Researcher: The target is a PadR family transcriptional regulator: MDNQLKKGFLETCVLANLKKADSYGYKIIQEITPLIKTSESTLYPVLRRLEDKKLVSTYSKEYNGRLRKYYQLTATGNKKLNEFKKEAEHITHIMDYILEKGGPYE

The starting antibody Fv, numbered sequentially along each chain, is: VH: EVQLLESGGGLVQPGGSLRLSCAASGFTFSNFSMSWVRQAPGKGLEWVSAIDFPRGSTYYADSVKGRFTISRDNSKNTLYLQMNSLRAEDTAVYYCARAWTDDGWSYNLWGRGTLVTVSS VL: QSVLTQPPSVSAAPGQKVTISCSGSSSNIGDYDVSWYQQLPGTAPKLLIYDNNKRPSGIPDRFSGSKSGTSATLGITGLQTGDEADYYCGTLGDSFETGVFGGGTKLTVL

Folding the sequences together gives this model.
């Protein structure tokens, strides 16, 4: 998968994951990997970018002597996720065209 | 009570080998990522190698890849650095450091360091 | 040459404020959180700032950190003679798996 395409899907998958509950990096990796292969080196820059854009916020808690950073979906992040969901049908049509699935386009 | 103590430094000729140890006490060693950081005399800090929690994956600076091997023995609360094919530029104080944050390598606990001198 | 660039030295009088810069790139400071370390003469480094701007317990609030784009800044107010030390920024390099430090800044208190 192209890195820019993967990055865009990964960002949205993270927002959707955080809509369910606040989470942390290792848990997000575990939950997203079945959908799209990812790693710490891929995910943490995405999380940093989402925080910089104010689409997520962070807080920290101690866990087993380590400091664990949690990510929380912001109101702006939820708005961004909903905008993507509104475009979901259009994206599906584009993918069907690219994959040559039915209709007058083949 | 919480501490790291490095040992195993000394004088060695170019091409030689040394094994550094870092004894941990006062915390649950197996729950932490650990790193080696070195400092040449009069110079700055240089990250050398890390072993992460929980997977135990190992990472190396380009300057030491293929020559150094990081490992740990959780039953002995000890971190190791096997250094082979030593060069003059490896001369430094070697620090053992404990990573505090899950998503980064912020080191909140450091040992005193052990001196490695590589000289003819 | 260090991937993270710090001024080699800064100085100020007791009671004054100094800032120490750390310049990097999108692949390190841009992507990852920054930490700062104090190294007093003859001692091991000590963590001053983590996650760009947060202080561990026991670090006084006259130490502060910030990050903007690909640069980070350590601020020290109410400067004391005991603050005379070398200061290092640190972050991850091109990936989560590699670390990098700045070249260090020697702070001299008049």
């Amino acid at each position: 998968m192209d890195n820019q395409l993967k990055k865009g899907f990964l960002e949205t998958c993270v927002l959707a994951n955080l809509k369910k509950a606040d989470s942390y990096g290792y848990k997000i990796i575990q939950e997203i990997t079945p959908l799209i292969k990812t790693s710490e080196s891929t995910l943490y820059p995405v999380l940093r970018r989402l925080e910089d854009k104010k689409l997520v916020s962070t807080y920290s808690k101690e866990y087993n002597g380590r400091l664990r950073k949690y990510y929380q979906l912001t109101a702006t992040g939820n708005k961004k996720l909903n905008e993507f969901k509104k475009e979901a049908e259009h994206i599906t049509h584009i993918m069907d065209y690219i994959l040559e699935k039915g209709g007058p386009y083949e | 009570e919480v501490q790291l103590l490095e040992s195993g430094g000394g004088l060695v000729q170019p091409g030689g080998s040394l094994r550094l140890s870092c004894a941990a006490s006062g915390f649950t060693f197996s729950n932490f990522s650990m790193s080696w950081v070195r400092q040449a005399p009069g110079k700055g800090l240089e990250w050398v190698s890390a072993i992460d929690f929980p997977r135990g994956s190992t990472y190396y600076a380009d300057s030491v890849k293929g020559r150094f091997t990081i490992s740990r023995d959780n039953s002995k609360n000890t971190l190791y650095l096997q250094m082979n094919s030593l060069r003059a530029e490896d001369t430094a104080v070697y620090y053992c450091a404990r990573a505090w944050t899950d998503d980064g390598w912020s080191y909140n606990l450091w040992g005193r360091g052990t001196l490695v001198t590589v000289s003819s | 040459q260090s991937v993270l660039t710090q001024p080699p030295s800064v100085s100020a009088a007791p009671g004054q404020k100094v800032t120490i810069s750390c310049s990097g790139s999108s692949s390190n400071i841009g992507d990852y959180d920054v930490s700062w370390y104090q190294q007093l003469p003859g001692t091991a480094p000590k963590l001053l700032i983590y996650d760009n701007n947060k202080r561990p317990s026991g670090i006084p609030d006259r130490f502060s950190g910030s990050k903007s784009g690909t640069s980070a800044t350590l601020g020290i107010t109410g400067l004391q003679t005991g603050d005379e030390a070398d200061y290092y920024c640190g972050t991850l390099g091109d990936s989560f798996e590699t670390g990098v430090f700045g070249g260090g800044t020697k702070l001299t208190v008049l």

Modeller: All structures and the effects of all edits are computed predictions, not measurements.

Researcher: Tell me whether light K54T, in CDR-L2, affects binding.

Modeller: It seems to: predicted binding weakens. Light K54 only grazes the target's strand residue S60, yet with threonine the binder has no reliable placement. So faint a contact doesn't explain the loss. The starting design remains the baseline.

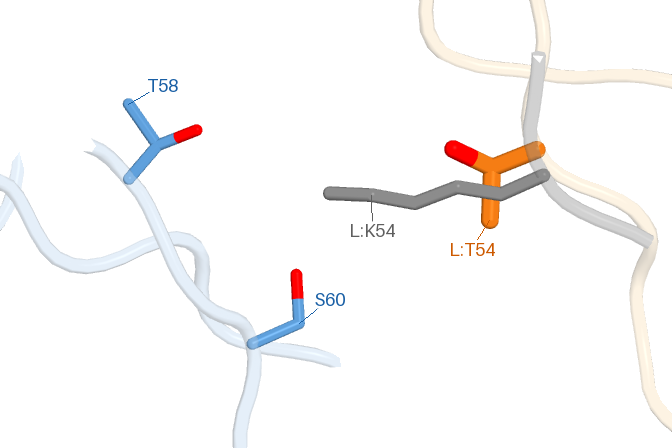
Light K54T near target T58 and S60, with the old side chain gray, the new one orange and target residues blue. In every panel, a dashed line is a polar contact in that particular model; a bond that most other predictions lack is treated as absent in the text.

Researcher: Evaluate heavy P54R, heavy N108D and light E97D together against the baseline.

Modeller: They probably outperform it, and become the new baseline. In CDR-H2, heavy R54 rests against target Y26 as the proline did, though it brings positive charge near target R66 and R68. Heavy 108 in CDR-H3 has no lasting contact either way, light 97 in CDR-L3 loses a faint touch on target S41, and heavy D103 loses its hydrogen bond to target Y71. These contacts don't explain the gain, and no single edit can take the credit.

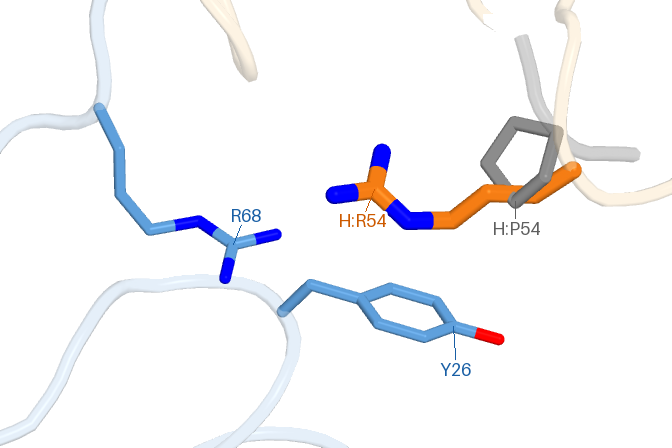
Heavy P54R beside target Y26 and R68.

Researcher: Might heavy N31Y, in CDR-H1, be expected to bind more poorly?

Modeller: No; binding should be similar. Like asparagine, tyrosine lies against target N64 and hydrogen-bonds to R66 through its backbone, which needs no particular side chain. Light Y32 gains contact with target Y44, to no clear benefit. The baseline stays.

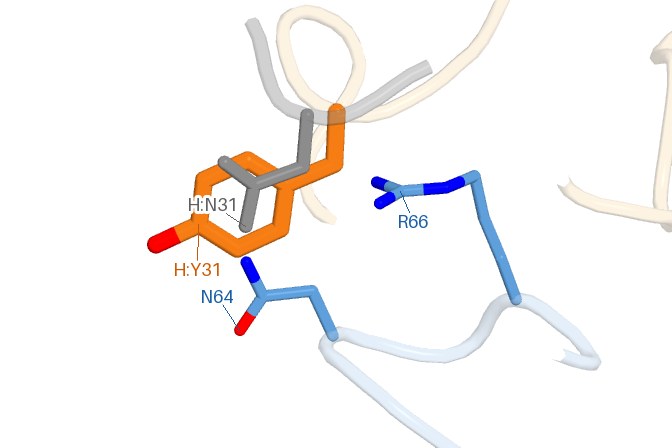
Heavy N31Y beside target N64 and R66.

Researcher: Does heavy D102I, in CDR-H3, compromise recognition of the target?

Modeller: Yes, predicted recognition is severely compromised. Heavy D102 lies against target R66 and R68, forms salt bridges with them, and hydrogen-bonds backbone to backbone with L67. With isoleucine, no dependable complex emerges, probably because a hydrocarbon side chain cannot balance those arginines. The aspartate stays.

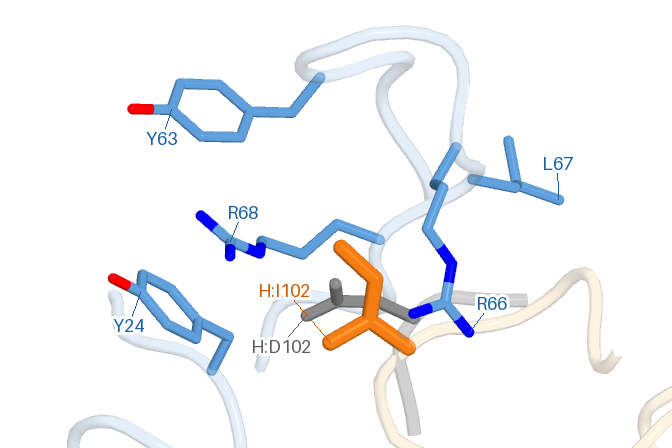
Heavy D102I among target Y24, R66, L67 and R68.

Researcher: Say whether combining heavy N31S, heavy D102Y and light F96D hurts or helps.

Modeller: It hurts predicted binding badly and is dropped. The binder's position becomes uncertain. In the baseline, heavy N31 meets target N64 and R66, heavy D102 pairs with the arginines, and light F96 in CDR-L3 covers target E40, S41 and Y44. Losing the acid at heavy 102 again is a plausible cause, but the edits aren't separated.

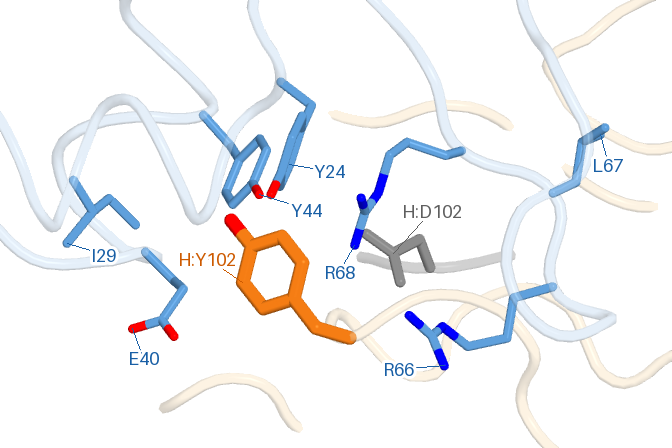
Heavy D102Y, laid onto the earlier design's pose, near target R66, L67 and R68.

Researcher: I'm curious whether light G30F, in CDR-L1, leaves the target bound more firmly.

Modeller: No, just as firmly, by prediction. The glycine brushes target R48, on a helix. Phenylalanine hydrogen-bonds to R48 through its backbone, but the ring finds no steady partner, which may be why it adds nothing. The baseline is unchanged.

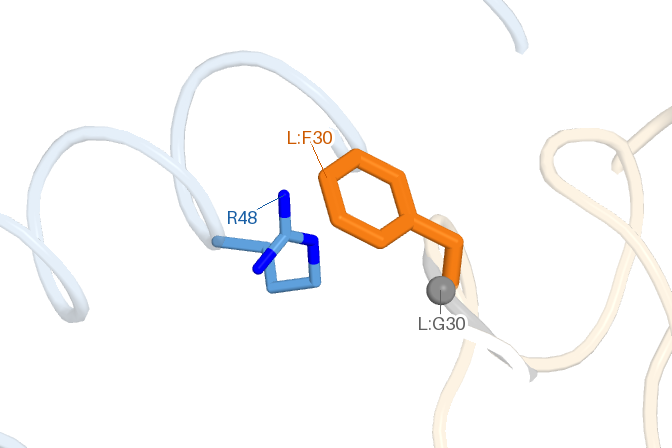
Light G30F near target R48.

Researcher: Tell me whether heavy R54L affects binding.

Modeller: It doesn't appear to in the prediction. Leucine keeps the contact with target Y26 and removes the like charge near R66 and R68. Heavy F53 and D102 also reach Y26, and heavy D103 regains its bond to target Y71. Despite the tidier contacts, the result is level, suggesting that charge matters little here. Arginine stays.

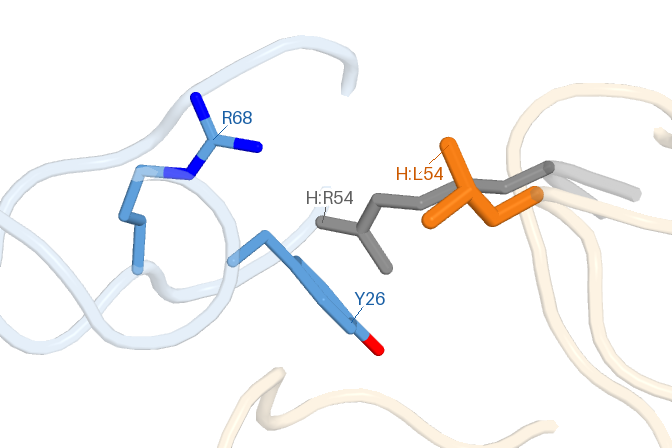
Heavy R54L beside target Y26 and R68.

Researcher: Evaluate heavy N31E against the baseline.

Modeller: It probably matches the baseline and isn't kept. Glutamate retains the backbone bond to target R66 and adds a salt bridge with it, but gives up contact with N64. Heavy W100 also settles against R66. Since heavy D102 already pairs with that arginine, another acid may have little to offer.

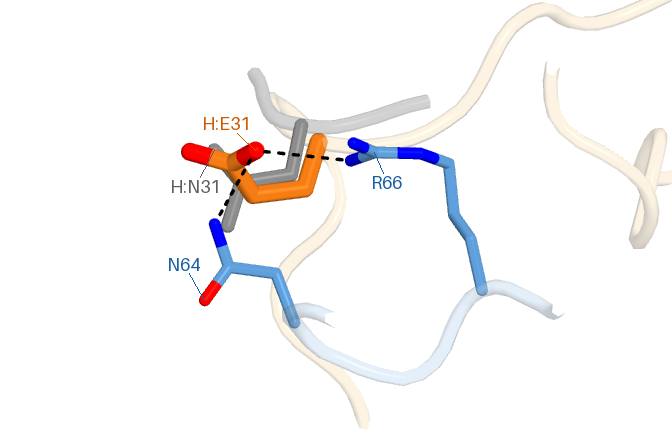
Heavy N31E beside target N64 and R66.

Researcher: Might light F96H be expected to bind more poorly?

Modeller: No; binding should be about the same. Histidine still touches target S41, but loses the backbone hydrogen bond to it and the phenylalanine's contacts with E40 and Y44. That patch apparently contributes little. The baseline keeps phenylalanine.

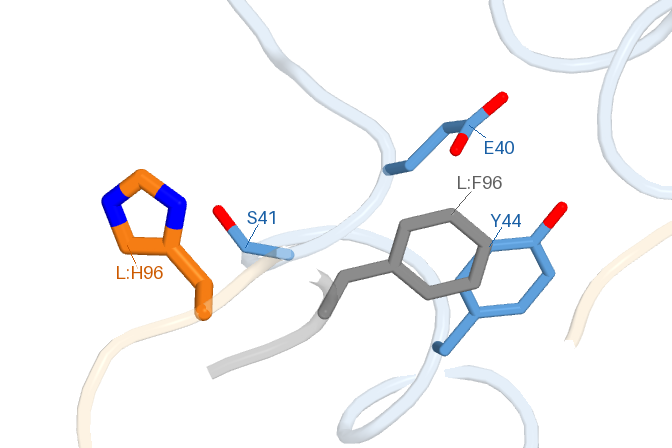
Light F96H near target E40, S41 and Y44.

Researcher: Does heavy F32L, in CDR-H1, compromise recognition?

Modeller: Yes, predicted recognition suffers, so it is dropped. Phenylalanine lies across target G65 and R66, where a loop runs into a strand, while leucine reaches only R66. New contacts from heavy N31 to the target's N64 backbone and from light Y32 to target Y44 don't compensate. A flat ring probably fits best against the exposed backbone of a glycine.

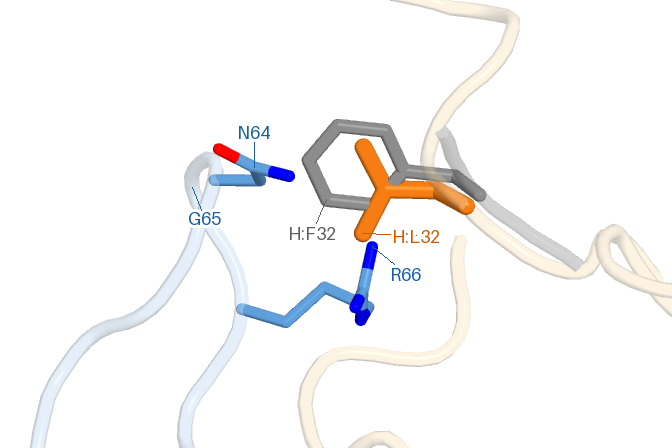
Heavy F32L beside target N64, G65 and R66.

Researcher: Say whether light G99V, in CDR-L3, hurts or helps.

Modeller: It helps predicted binding and joins the baseline. Neither glycine nor valine makes lasting contact with the target, so contacts offer no explanation. Valine restricts the backbone more and might steady the loop, but that is conjecture.

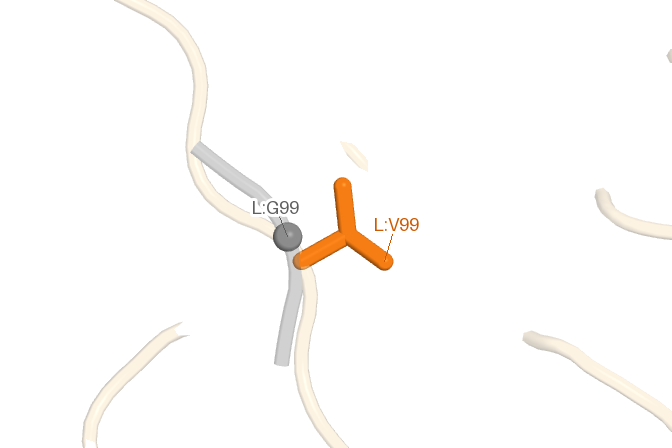
Light G99V, with no target residue close enough to be drawn.

Researcher: I'm curious whether heavy D102E leaves the target bound more firmly.

Modeller: Yes, more firmly in the prediction, and it is carried forward. Glutamate preserves the salt bridges to target R66 and R68 and the backbone pairing with L67, and now lies against R66 as well as R68. Heavy N31 gains a hydrogen bond to the target's N64 backbone, heavy W100 gains one to target E62, and heavy R54 no longer sits close to R66. The longer side chain likely keeps the charge that isoleucine and tyrosine lack while letting its neighbours settle better.

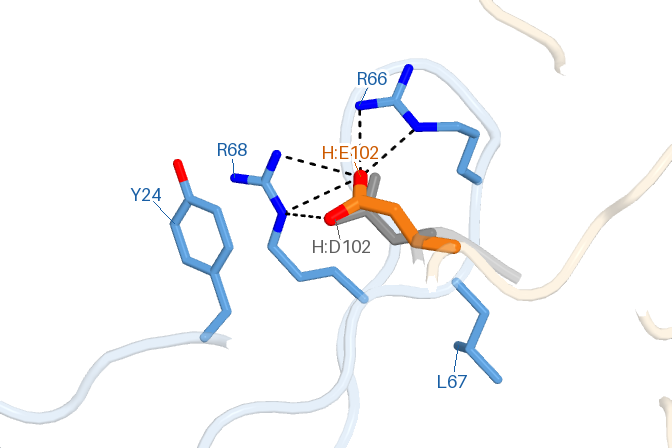
Heavy D102E among target Y24, R66, L67 and R68.

Researcher: Tell me whether heavy F32R affects binding.

Modeller: It seems to: predicted binding weakens. Arginine touches target G65 and hydrogen-bonds to its backbone, but leaves R66. Heavy N31 loses hold of target N64, and heavy W100 trades its hydrogen bond to target E62 for simple contact. As with leucine, the replacement covers only part of what the ring spans, which may explain both losses. Phenylalanine stays.

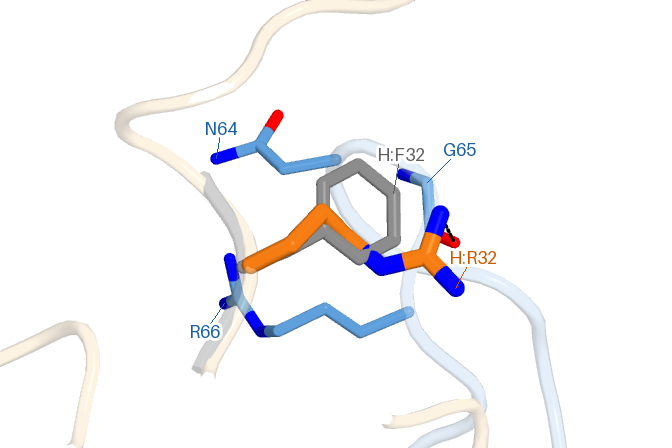
Heavy F32R beside target N64, G65 and R66.

Researcher: Evaluate light D31Y, in CDR-L1, against the baseline.

Modeller: It probably underperforms and is not adopted. Both residues rest on target P45, in a helix. However, light D51 loses its salt bridge to target K69, and heavy N31 its bond to the target's N64 backbone. The bulky ring may shift the binder, and it also removes an acid near the target's basic R48.

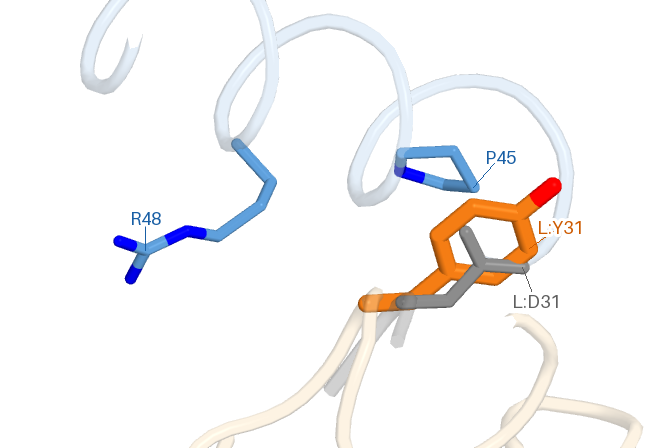
Light D31Y near target P45 and R48.

Researcher: Might heavy D103F, in CDR-H3, be expected to bind more poorly?

Modeller: Yes, far poorer binding is expected. Aspartate touches and hydrogen-bonds to target Y44. Phenylalanine spreads over Y26, E40 and Y44 but cannot make that bond. Heavy R55 gains a salt bridge to target E40 and heavy E102 reaches target Y26, while heavy W100 loses its bond to target E62. The site seems to favor a small polar group over broader contact, so aspartate stays.

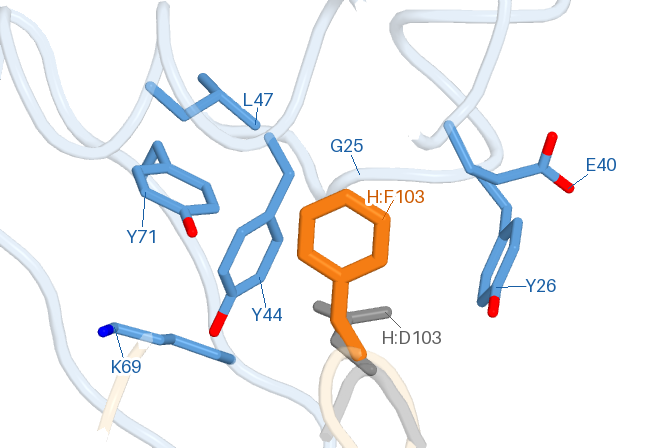
Heavy D103F among target Y26, E40, Y44 and K69.

Researcher: Do heavy R54K, heavy W100Q and light Y50P together compromise recognition?

Modeller: Yes, predicted recognition falls sharply, and the baseline stands. The variant finds no convincing fit. In the baseline, heavy R54 meets target Y26. Heavy W100 in CDR-H3 covers target R66 and L67, hydrogen-bonding to E62 and the L67 backbone, and the framework residue light Y50 also leans on L67. Stripping both aromatics from that leucine is a likely cause, though no edit is isolated.

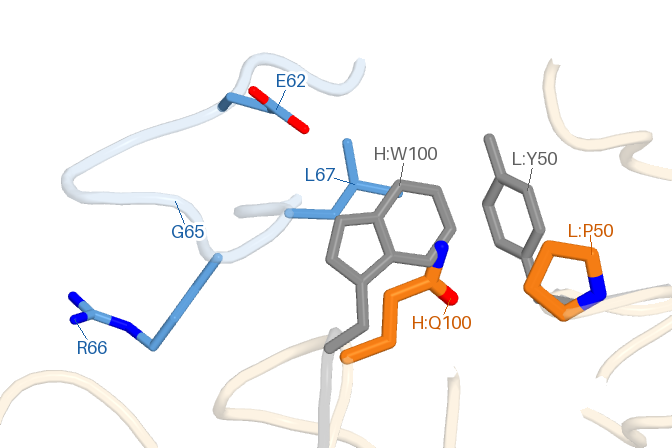
Heavy W100Q and light Y50P, laid onto the earlier design's pose, near target E62, R66 and L67.

Researcher: Say whether combining heavy D103M, light D33Q and light Y50E hurts or helps.

Modeller: It greatly hurts predicted binding and is discarded. No trustworthy arrangement remains. The edits remove the acid of heavy D103 from target Y44, the acid of light D33 in CDR-L1 from its salt bridges with target R48 and K69, and the ring of light Y50 from target L67. Any or all could be responsible.

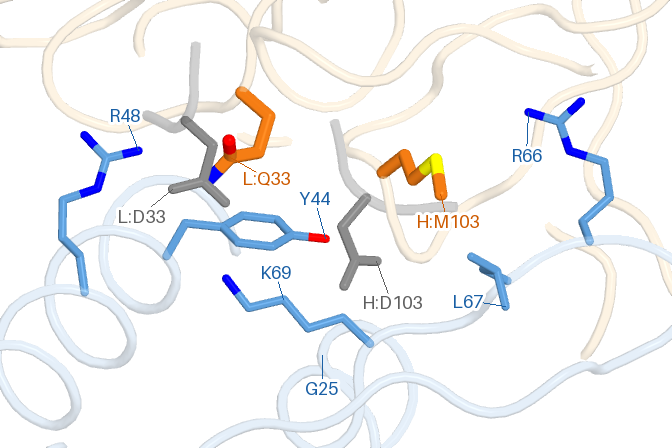
Heavy D103M and light D33Q near target Y44, R48 and K69.

Researcher: I'm curious whether light F96Y leaves the target bound more firmly.

Modeller: No, about as firmly in the prediction, so it isn't kept. In this baseline, phenylalanine only skims target S41. Tyrosine lies against E40, S41 and Y44, while heavy N31 loses its bond to the target's N64 backbone. As with histidine, changing the coverage of this patch makes little difference.

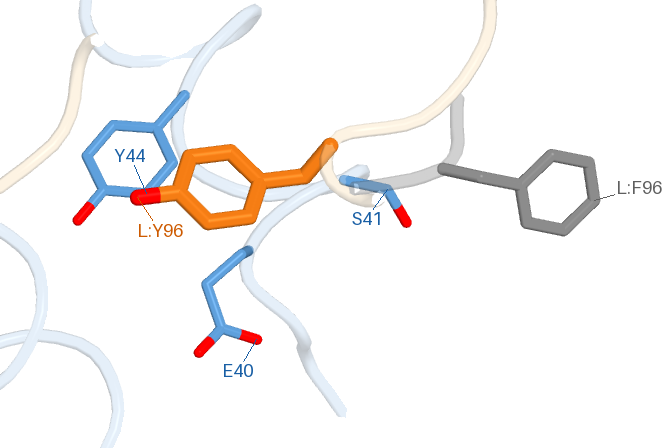
Light F96Y near target E40, S41 and Y44.

Researcher: Which design is best overall, and what does this target want?

Modeller: The best carries heavy P54R, D102E and N108D with light E97D and G99V. It is predicted to bind far better than the start, with moderate confidence in its interface. Its sequence is: VH: EVQLLESGGGLVQPGGSLRLSCAASGFTFSNFSMSWVRQAPGKGLEWVSAIDFRRGSTYYADSVKGRFTISRDNSKNTLYLQMNSLRAEDTAVYYCARAWTEDGWSYDLWGRGTLVTVSS VL: QSVLTQPPSVSAAPGQKVTISCSGSSSNIGDYDVSWYQQLPGTAPKLLIYDNNKRPSGIPDRFSGSKSGTSATLGITGLQTGDEADYYCGTLGDSFDTVVFGGGTKLTVL

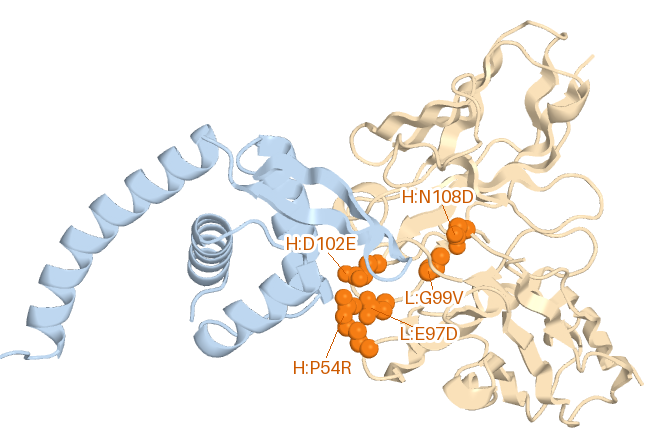
The whole final complex, target pale blue and binder pale orange, with side chains that differ from the start as orange spheres.

The predictions favor a binder centred on the target's strand from R66 to K69. Heavy 102 wants an acid for R66 and R68, preferably glutamate. Heavy 32 wants its ring across target G65 and R66, heavy 103 its aspartate at target Y44, and light 31 its aspartate by target P45. Light K54 and V99 are also favored, for reasons the contacts don't reveal.

Heavy W100 and light Y50 around target L67, and light D33 at target R48 and K69, look worth preserving, though they change only alongside other edits. Heavy 31 and 54 and light 30 and 96 tolerate the single edits tried, without gain.

The predictions argue against swapping the interface acids for hydrophobic or aromatic side chains, against removing the ring at heavy 32, and against assuming that extra contacts mean firmer binding.